A helical minibinder and its fit to a cupin protein

The target is a cupin domain-containing protein from Chloroflexota: MERIVTVYPGADGESRLIDVTTDQFAEIVNHIGEGPTRLNRSPSPSVDDYHNASRVQYVVHLAGTSEIEVADGTIKRLHPGDVLIAQDTTGHGHITRGIGDEPRVSLAVPLEKGTWLPAG

The starting binder has 69 residues: SKEDEEFEELYRNTIKSVIFIIKFDSPGDKKDVKKIIEYIKEEFKENFTDKQYKKAKKALDELIDKGLN

Folding the sequences together gives this model.
Amino acid sequence: MERIVTVYPGADGESRLIDVTTDQFAEIVNHIGEGPTRLNRSPSPSVDDYHNASRVQYVVHLAGTSEIEVADGTIKRLHPGDVLIAQDTTGHGHITRGIGDEPRVSLAVPLEKGTWLPAG
Amino acid sequence: SKEDEEFEELYRNTIKSVIFIIKFDSPGDKKDVKKIIEYIKEEFKENFTDKQYKKAKKALDELIDKGLN
């Protein structure tokens, strides 16, 4: 089963980074948003220091390895086949790292729904 | 070649990912999934050789015909 994680804005403005289930993913991705699905390429190794998601979207990893870090110290590594649901369009944001030398490639699919917070 | 290996990895992972996305698409006419597939085809057309693109296009069109219809 593919690993699915979400990064979302907490009430304190700090992003939270958690694993999600396929049932939770289904709840999030029922409404694909306006805008293009994009094939993104990024070099590795790399560091994109704290930044926000550009839009609410899910990102399917196709090549290379990414690492997402949030300010509470949580780090999650994503490999080809894994999914990031990026929702922190506001707040402190998250760090994205390219791990190793293989360039990263992903598909970013826009979502119409606003920020979704898993139960709690 | 390195470019061919890169394409094959992306191609395989893309097909697997589209199959995954189809599982979670809303019921109805599958209009959103068809739109995503059209964007993916455009990205492959712009980023790969004609031969590579035609391979990806064939596979993606087959998913539309057999998985969505």

The target site combines strands bearing the hydrophobic Leu39, Leu62, Val105 and Leu107 with a helical stretch carrying Phe25, Ala26 and Val29. Target Ile32 and Pro36 lie in a loop, and Arg38, Arg41 and Glu112 add charge. The binder meets this surface with two helices. All structures and binding outcomes here come from computational prediction, not measurement.

The first variant is p.Leu10Arg/p.Ser17Ala/p.Glu43Ala. On the binder's first helix, Leu10 rests against target Leu62 and Val105, and Ser17 grazes Val60 and Leu62; on the second, Glu43 meets target Leu39. The variant scores far below the start and has no reliable placement. A charge among hydrophobic side chains is a plausible cause, though either alanine may contribute.

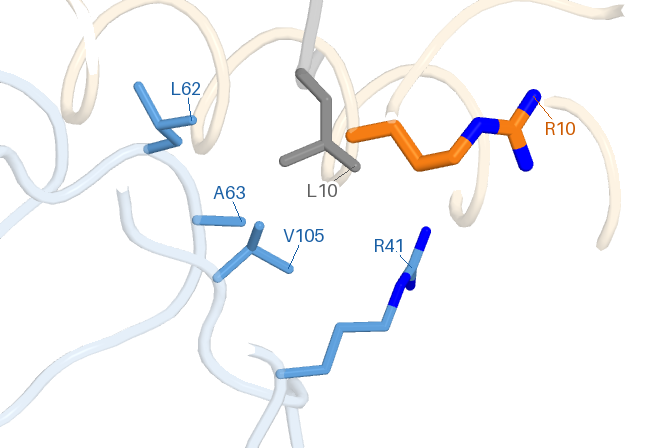
The change p.Leu10Arg is overlaid on the earlier pose, with the old side chain gray, the new one orange, and target Arg41, Leu62, Ala63 and Val105 blue. Here and below, any dashes link polar atoms that lie close in one sampled model; some don't hold up in repeat predictions, and the text doesn't count them.

In p.Phe20Asn/p.Phe24Arg/p.Ile40Glu, three hydrophobic residues become polar. Binder Phe20 touches target Glu2 and Phe25, binder Phe24 covers target Thr22, Phe25 and Ala26, and binder Ile40 meets target Leu107. This scores far below the start. No dependable complex emerges, probably because so much nonpolar surface disappears.

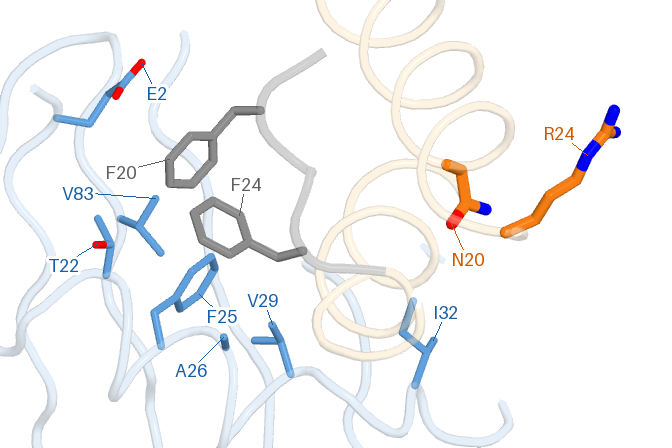
Overlaid on the earlier pose, p.Phe24Arg and p.Phe20Asn appear with target Glu2, Thr22, Phe25 and Ala26.

Next, p.Leu10Ile/p.Asn13Met/p.Phe48Gly replaces two binder residues that touch target Leu62, with Asn13 also hydrogen bonding to its backbone, and a loop phenylalanine that brushes target Arg41. It scores far below the start, and its placement is uncertain. Methionine cannot reproduce the amide's hydrogen bond, which is one possible reason among three changes.

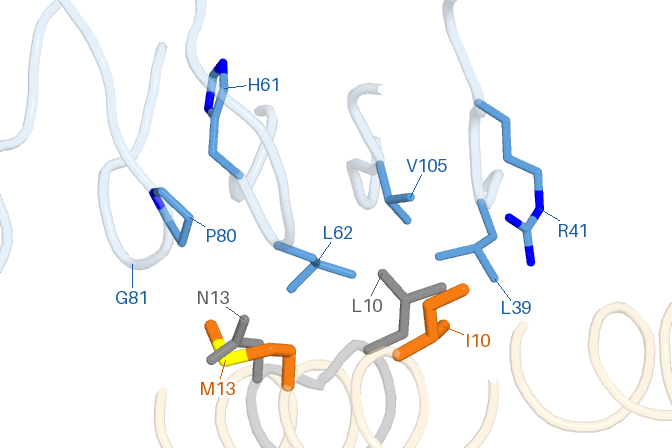
The changes p.Asn13Met and p.Leu10Ile are shown with target His61, Leu62 and Val105.

The variant p.Phe20Gln/p.Phe24Arg exchanges just the two binder rings beside target Phe25. Scoring far below the start, it too lacks a trustworthy bound structure. Binder Ile40 is intact, so these two changes suffice, perhaps through lost packing or an ill-placed charge.

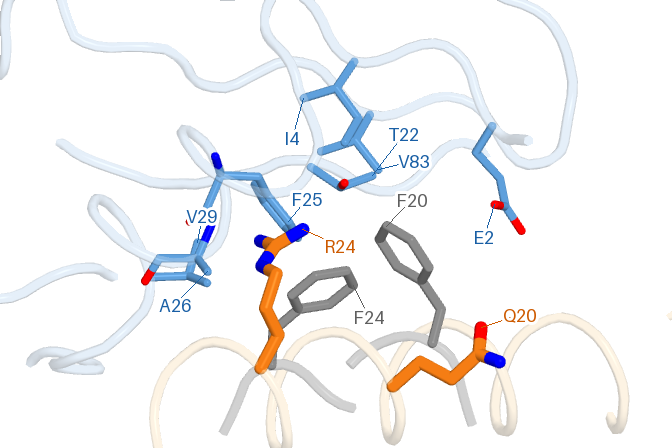
Laid onto the earlier pose, p.Phe24Arg and p.Phe20Gln appear with target Thr22, Phe25 and Ala26.

On the second helix, p.Tyr39Trp/p.Asn47Thr alters a tyrosine lying against target Pro36 and Thr37 and an asparagine skimming target Leu39 and Arg41. The pair scores far below the start, with no settled placement. The larger ring may fit poorly, or the branched threonine may weaken the helix.

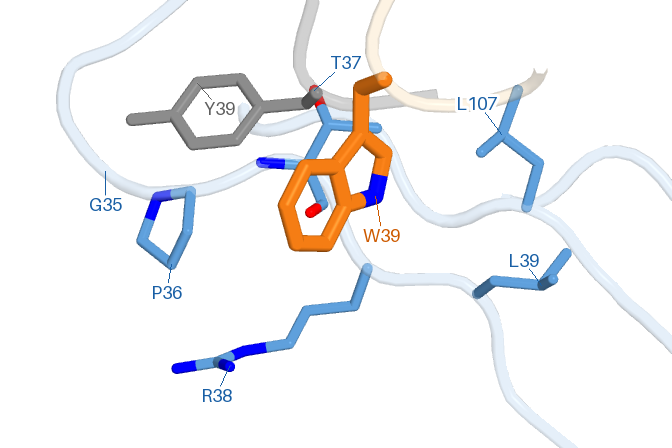
The change p.Tyr39Trp is shown with target Gly35, Pro36 and Thr37.

In p.Glu6Gln/p.Thr14Ile/p.Asn47Ala, the outgoing Glu6 has no steady partner, Thr14 grazes target Leu62, and Asn47 just reaches target Leu39 and Arg41. The variant scores far below the start and cannot be placed confidently. Such faint contacts do not explain the loss.

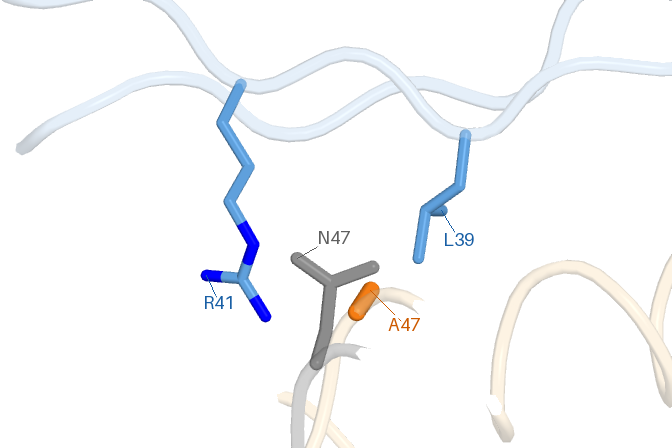
The change p.Asn47Ala is shown with target Leu39 and Arg41.

The variant p.Leu10Val/p.Ile21Leu shortens the side chain facing target Leu62 and Val105 and reshapes the one touching target Tyr58. It scores far above the start and becomes the working design. Binder Val10 keeps both partners, while Leu21 now meets target Val29. Binder Glu9 gains target Ala63, and binder Glu43 gains contact with target Arg38 and a hydrogen bond to the Leu39 backbone, although binder Phe20 and Phe24 shed some contacts. The helices seem to settle better against the strands, but neither change can be credited alone.

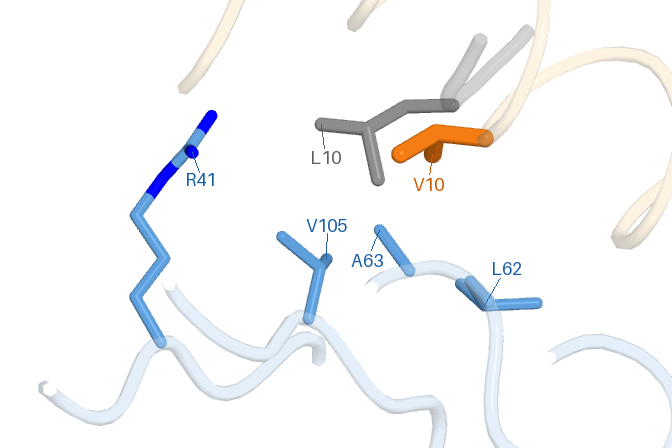
The change p.Leu10Val is shown with target Leu62, Ala63 and Val105.

The single change p.Asp32Lys reverses the charge of a second-helix residue resting on target Ile32. It scores above the working design and is carried forward. The lysine keeps that contact, hydrogen bonds to the Ile32 backbone and forms a salt bridge with target Glu112; binder Glu43 also pairs with target Arg38. Lysine probably suits this spot because its hydrocarbon stem can cover a nonpolar residue while its positive tip reaches nearby oxygens.

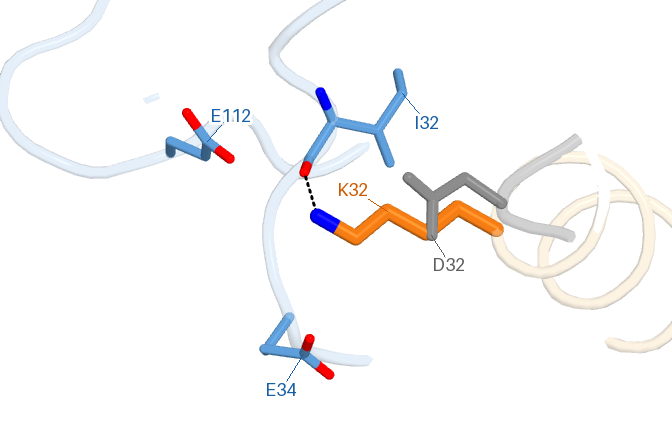
The change p.Asp32Lys is shown with target Ile32, Glu34 and Glu112.

With p.Asn47Leu, the binder exchanges an amide that now hydrogen bonds to target Arg41. This scores about level with the working design and is not kept. Leucine leans on target Leu39, and binder Lys32 loses its salt bridge, so added packing may offset lost polar contacts.

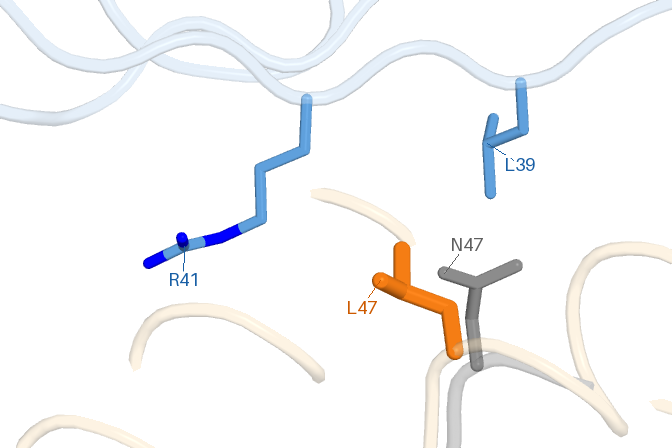
The change p.Asn47Leu is shown with target Leu39 and Arg41.

Next comes p.Glu6Leu/p.Phe24Ile/p.Asp25Ile. At this stage binder Glu6 forms a salt bridge with target Arg41, Phe24 touches target Ala26, and the loop residue Asp25 brushes target Asn30. The variant scores above the working design and replaces it. Binder Leu6 lies against target Pro103 and Val105, Ile24 spans target Phe25, Ala26 and Val29, and Ile25 grazes target Val29 and Ile32. Binder Glu3 takes over the salt bridge, and Phe48 settles on target Leu39. Broader hydrophobic coverage may explain the gain, though each change's share is unknown.

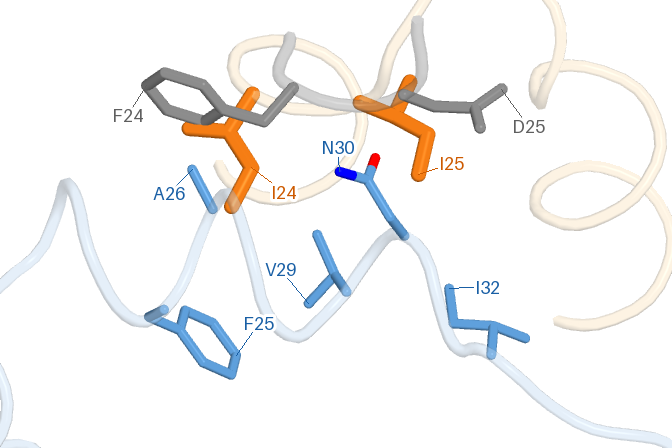
The changes p.Phe24Ile and p.Asp25Ile are shown with target Phe25, Ala26, Val29 and Asn30.

The variant p.Leu6Glu/p.Tyr39Phe removes the leucine beside target Pro103 and Val105 and the hydroxyl of the ring covering target Gly35, Pro36 and Thr37. It scores about the same, and the working design stands. Binder Glu6 reclaims target Arg41 from Glu3, and the ring keeps two of its partners. Binder Leu6 thus looks dispensable, which points tentatively to positions 24 and 25 for the preceding gain.

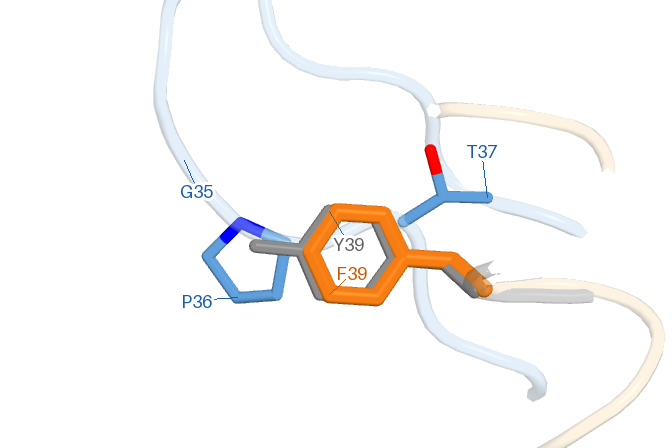
The change p.Tyr39Phe is shown with target Gly35, Pro36 and Thr37.

The change p.Ile24Leu moves the branch of the side chain against target Phe25, Ala26 and Val29. It scores on a par with the working design and is set aside. Leucine reaches the same residues, suggesting that exact branching matters little here.

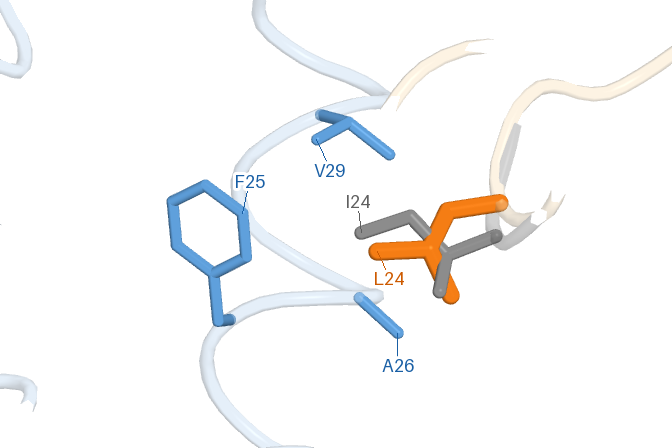
The change p.Ile24Leu is shown with target Phe25, Ala26 and Val29.

Near the binder's amino terminus, p.Glu3Lys reverses the charge paired with target Arg41. The variant scores roughly level and is not adopted. Lysine finds no steady partner, while binder Asn47 hydrogen bonds to the arginine, so the salt bridge appears replaceable.

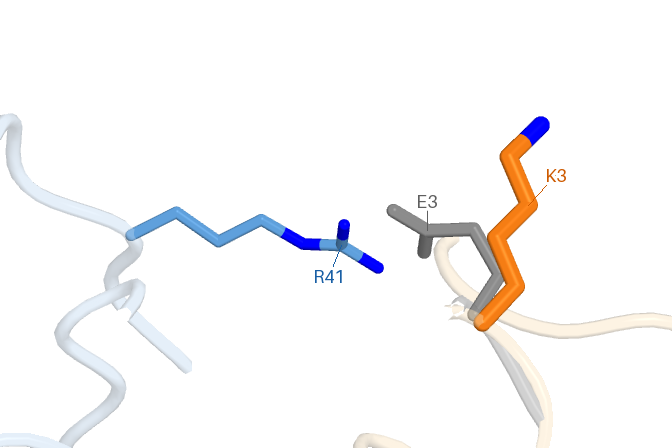
The change p.Glu3Lys is shown with target Arg41.

The variant p.Val10Leu/p.Asn13Val/p.Ile24Glu alters the valine against target Leu62 and Val105, the asparagine bonded to the Leu62 backbone, and the isoleucine on the target helix. It scores far below the working design and has no credible placement. Restored bulk, a lost hydrogen bond and a charge on nonpolar surface could each contribute.

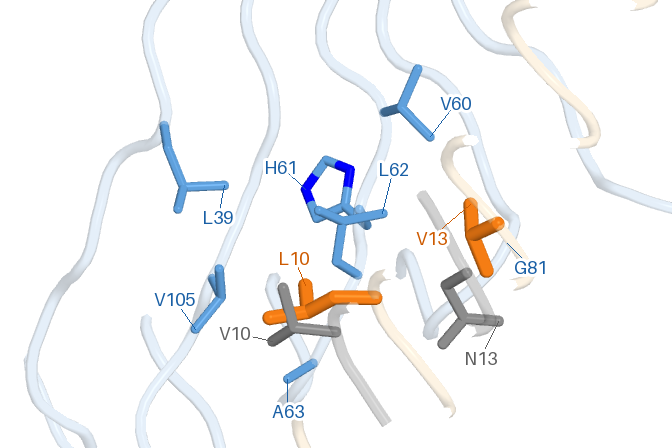
The changes p.Val10Leu and p.Asn13Val are shown with target Leu62, Ala63 and Val105.

In p.Tyr39Met/p.Glu43Trp, the outgoing tyrosine covers target Gly35 through Thr37, and the glutamate touches target Arg38 and Leu39, bonding to the latter's backbone. This pair scores far below the working design. Methionine retains only target Thr37; tryptophan keeps the backbone bond and reaches target Val105, but loses Arg38. Binder Leu6 leaves target Val105, and binder Asn47 and Phe48 leave target Leu39. The bulky tryptophan may displace its neighbours, while methionine lacks a flat face for the target loop.

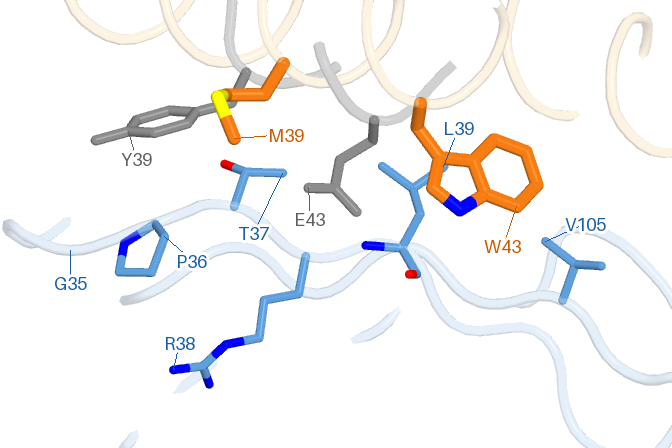
The changes p.Glu43Trp and p.Tyr39Met are shown with target Pro36, Thr37, Arg38, Leu39 and Val105.

The change p.Ile24Ser puts a small polar residue where isoleucine meets target Phe25, Ala26 and Val29. It scores about even with the working design, which stays. Serine keeps target Ala26, and both it and binder Ser26 make backbone hydrogen bonds to target Asn30. These may compensate for lost packing; the earlier gain may also owe more to removing binder Phe24 or Asp25 than to adding Ile24.

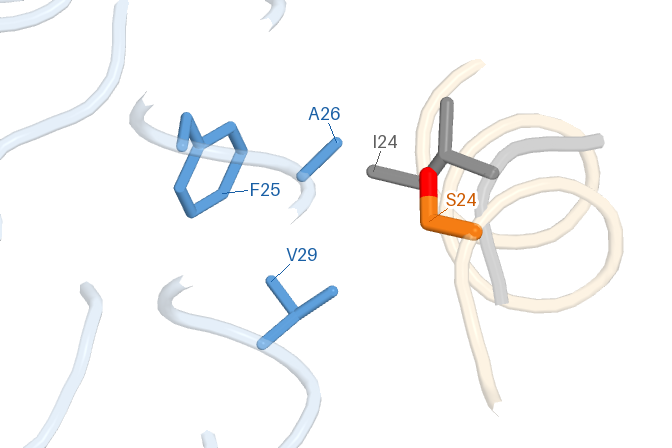
The change p.Ile24Ser is shown with target Phe25, Ala26 and Val29.

The variant p.Ser26Lys/p.Tyr39Phe replaces a loop serine hydrogen bonded to target Asn30 and the tyrosine over target Gly35 through Thr37. It scores level with the working design and is not retained. Lysine rests against that asparagine, and phenylalanine preserves the ring's contacts, again suggesting that the hydroxyl is unnecessary.

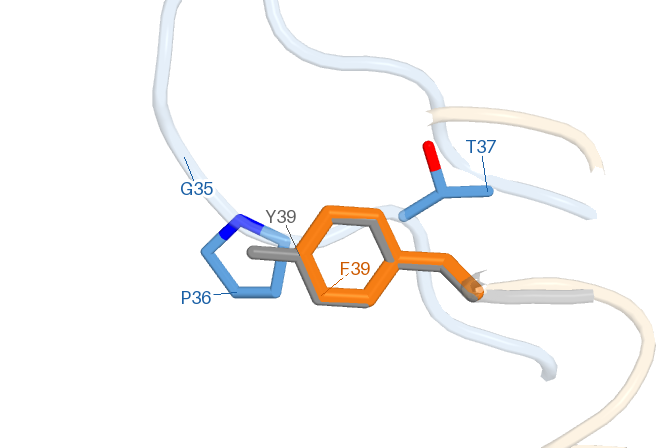
The change p.Tyr39Phe appears with target Gly35, Pro36 and Thr37.

The best design overall carries p.Glu6Leu/p.Leu10Val/p.Ile21Leu/p.Phe24Ile/p.Asp25Ile/p.Asp32Lys. It scores far above the start, and its interface is confidently predicted.

Its sequence is: SKEDELFEEVYRNTIKSVIFLIKIISPGDKKKVKKIIEYIKEEFKENFTDKQYKKAKKALDELIDKGLN

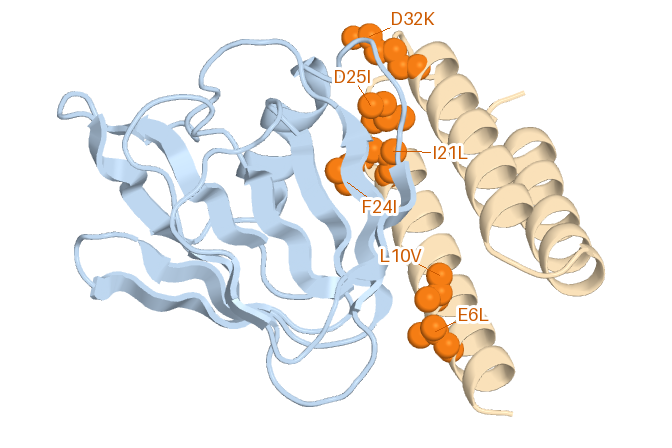
The final complex shows the target in pale blue and the binder in pale orange, with side chains that differ from the start as orange spheres.

Against this target, the predictions favor compact hydrophobic residues on the binder's first helix: Val10 against target Leu62 and Val105, together with Leu21 against target Val29. On the second helix they favor lysine over aspartate at position 32, beside target Ile32, the only gain traced to a single change, although its salt bridge is absent from the final model. The better designs also retain binder Asn13 and Glu43 for hydrogen bonds to the target backbone, Phe20, Ile36 and Ile40 for nonpolar packing, and tyrosine or phenylalanine at 39 over target Pro36, though none of these is tested alone.

Binder positions 3, 6 and 26 appear tolerant, position 47 accepts asparagine or leucine, and position 24 accepts isoleucine, leucine or serine. The predictions disfavor combinations that put a charge at 10 or 24, remove Asn13, make 20 polar, or introduce tryptophan at 39 or 43.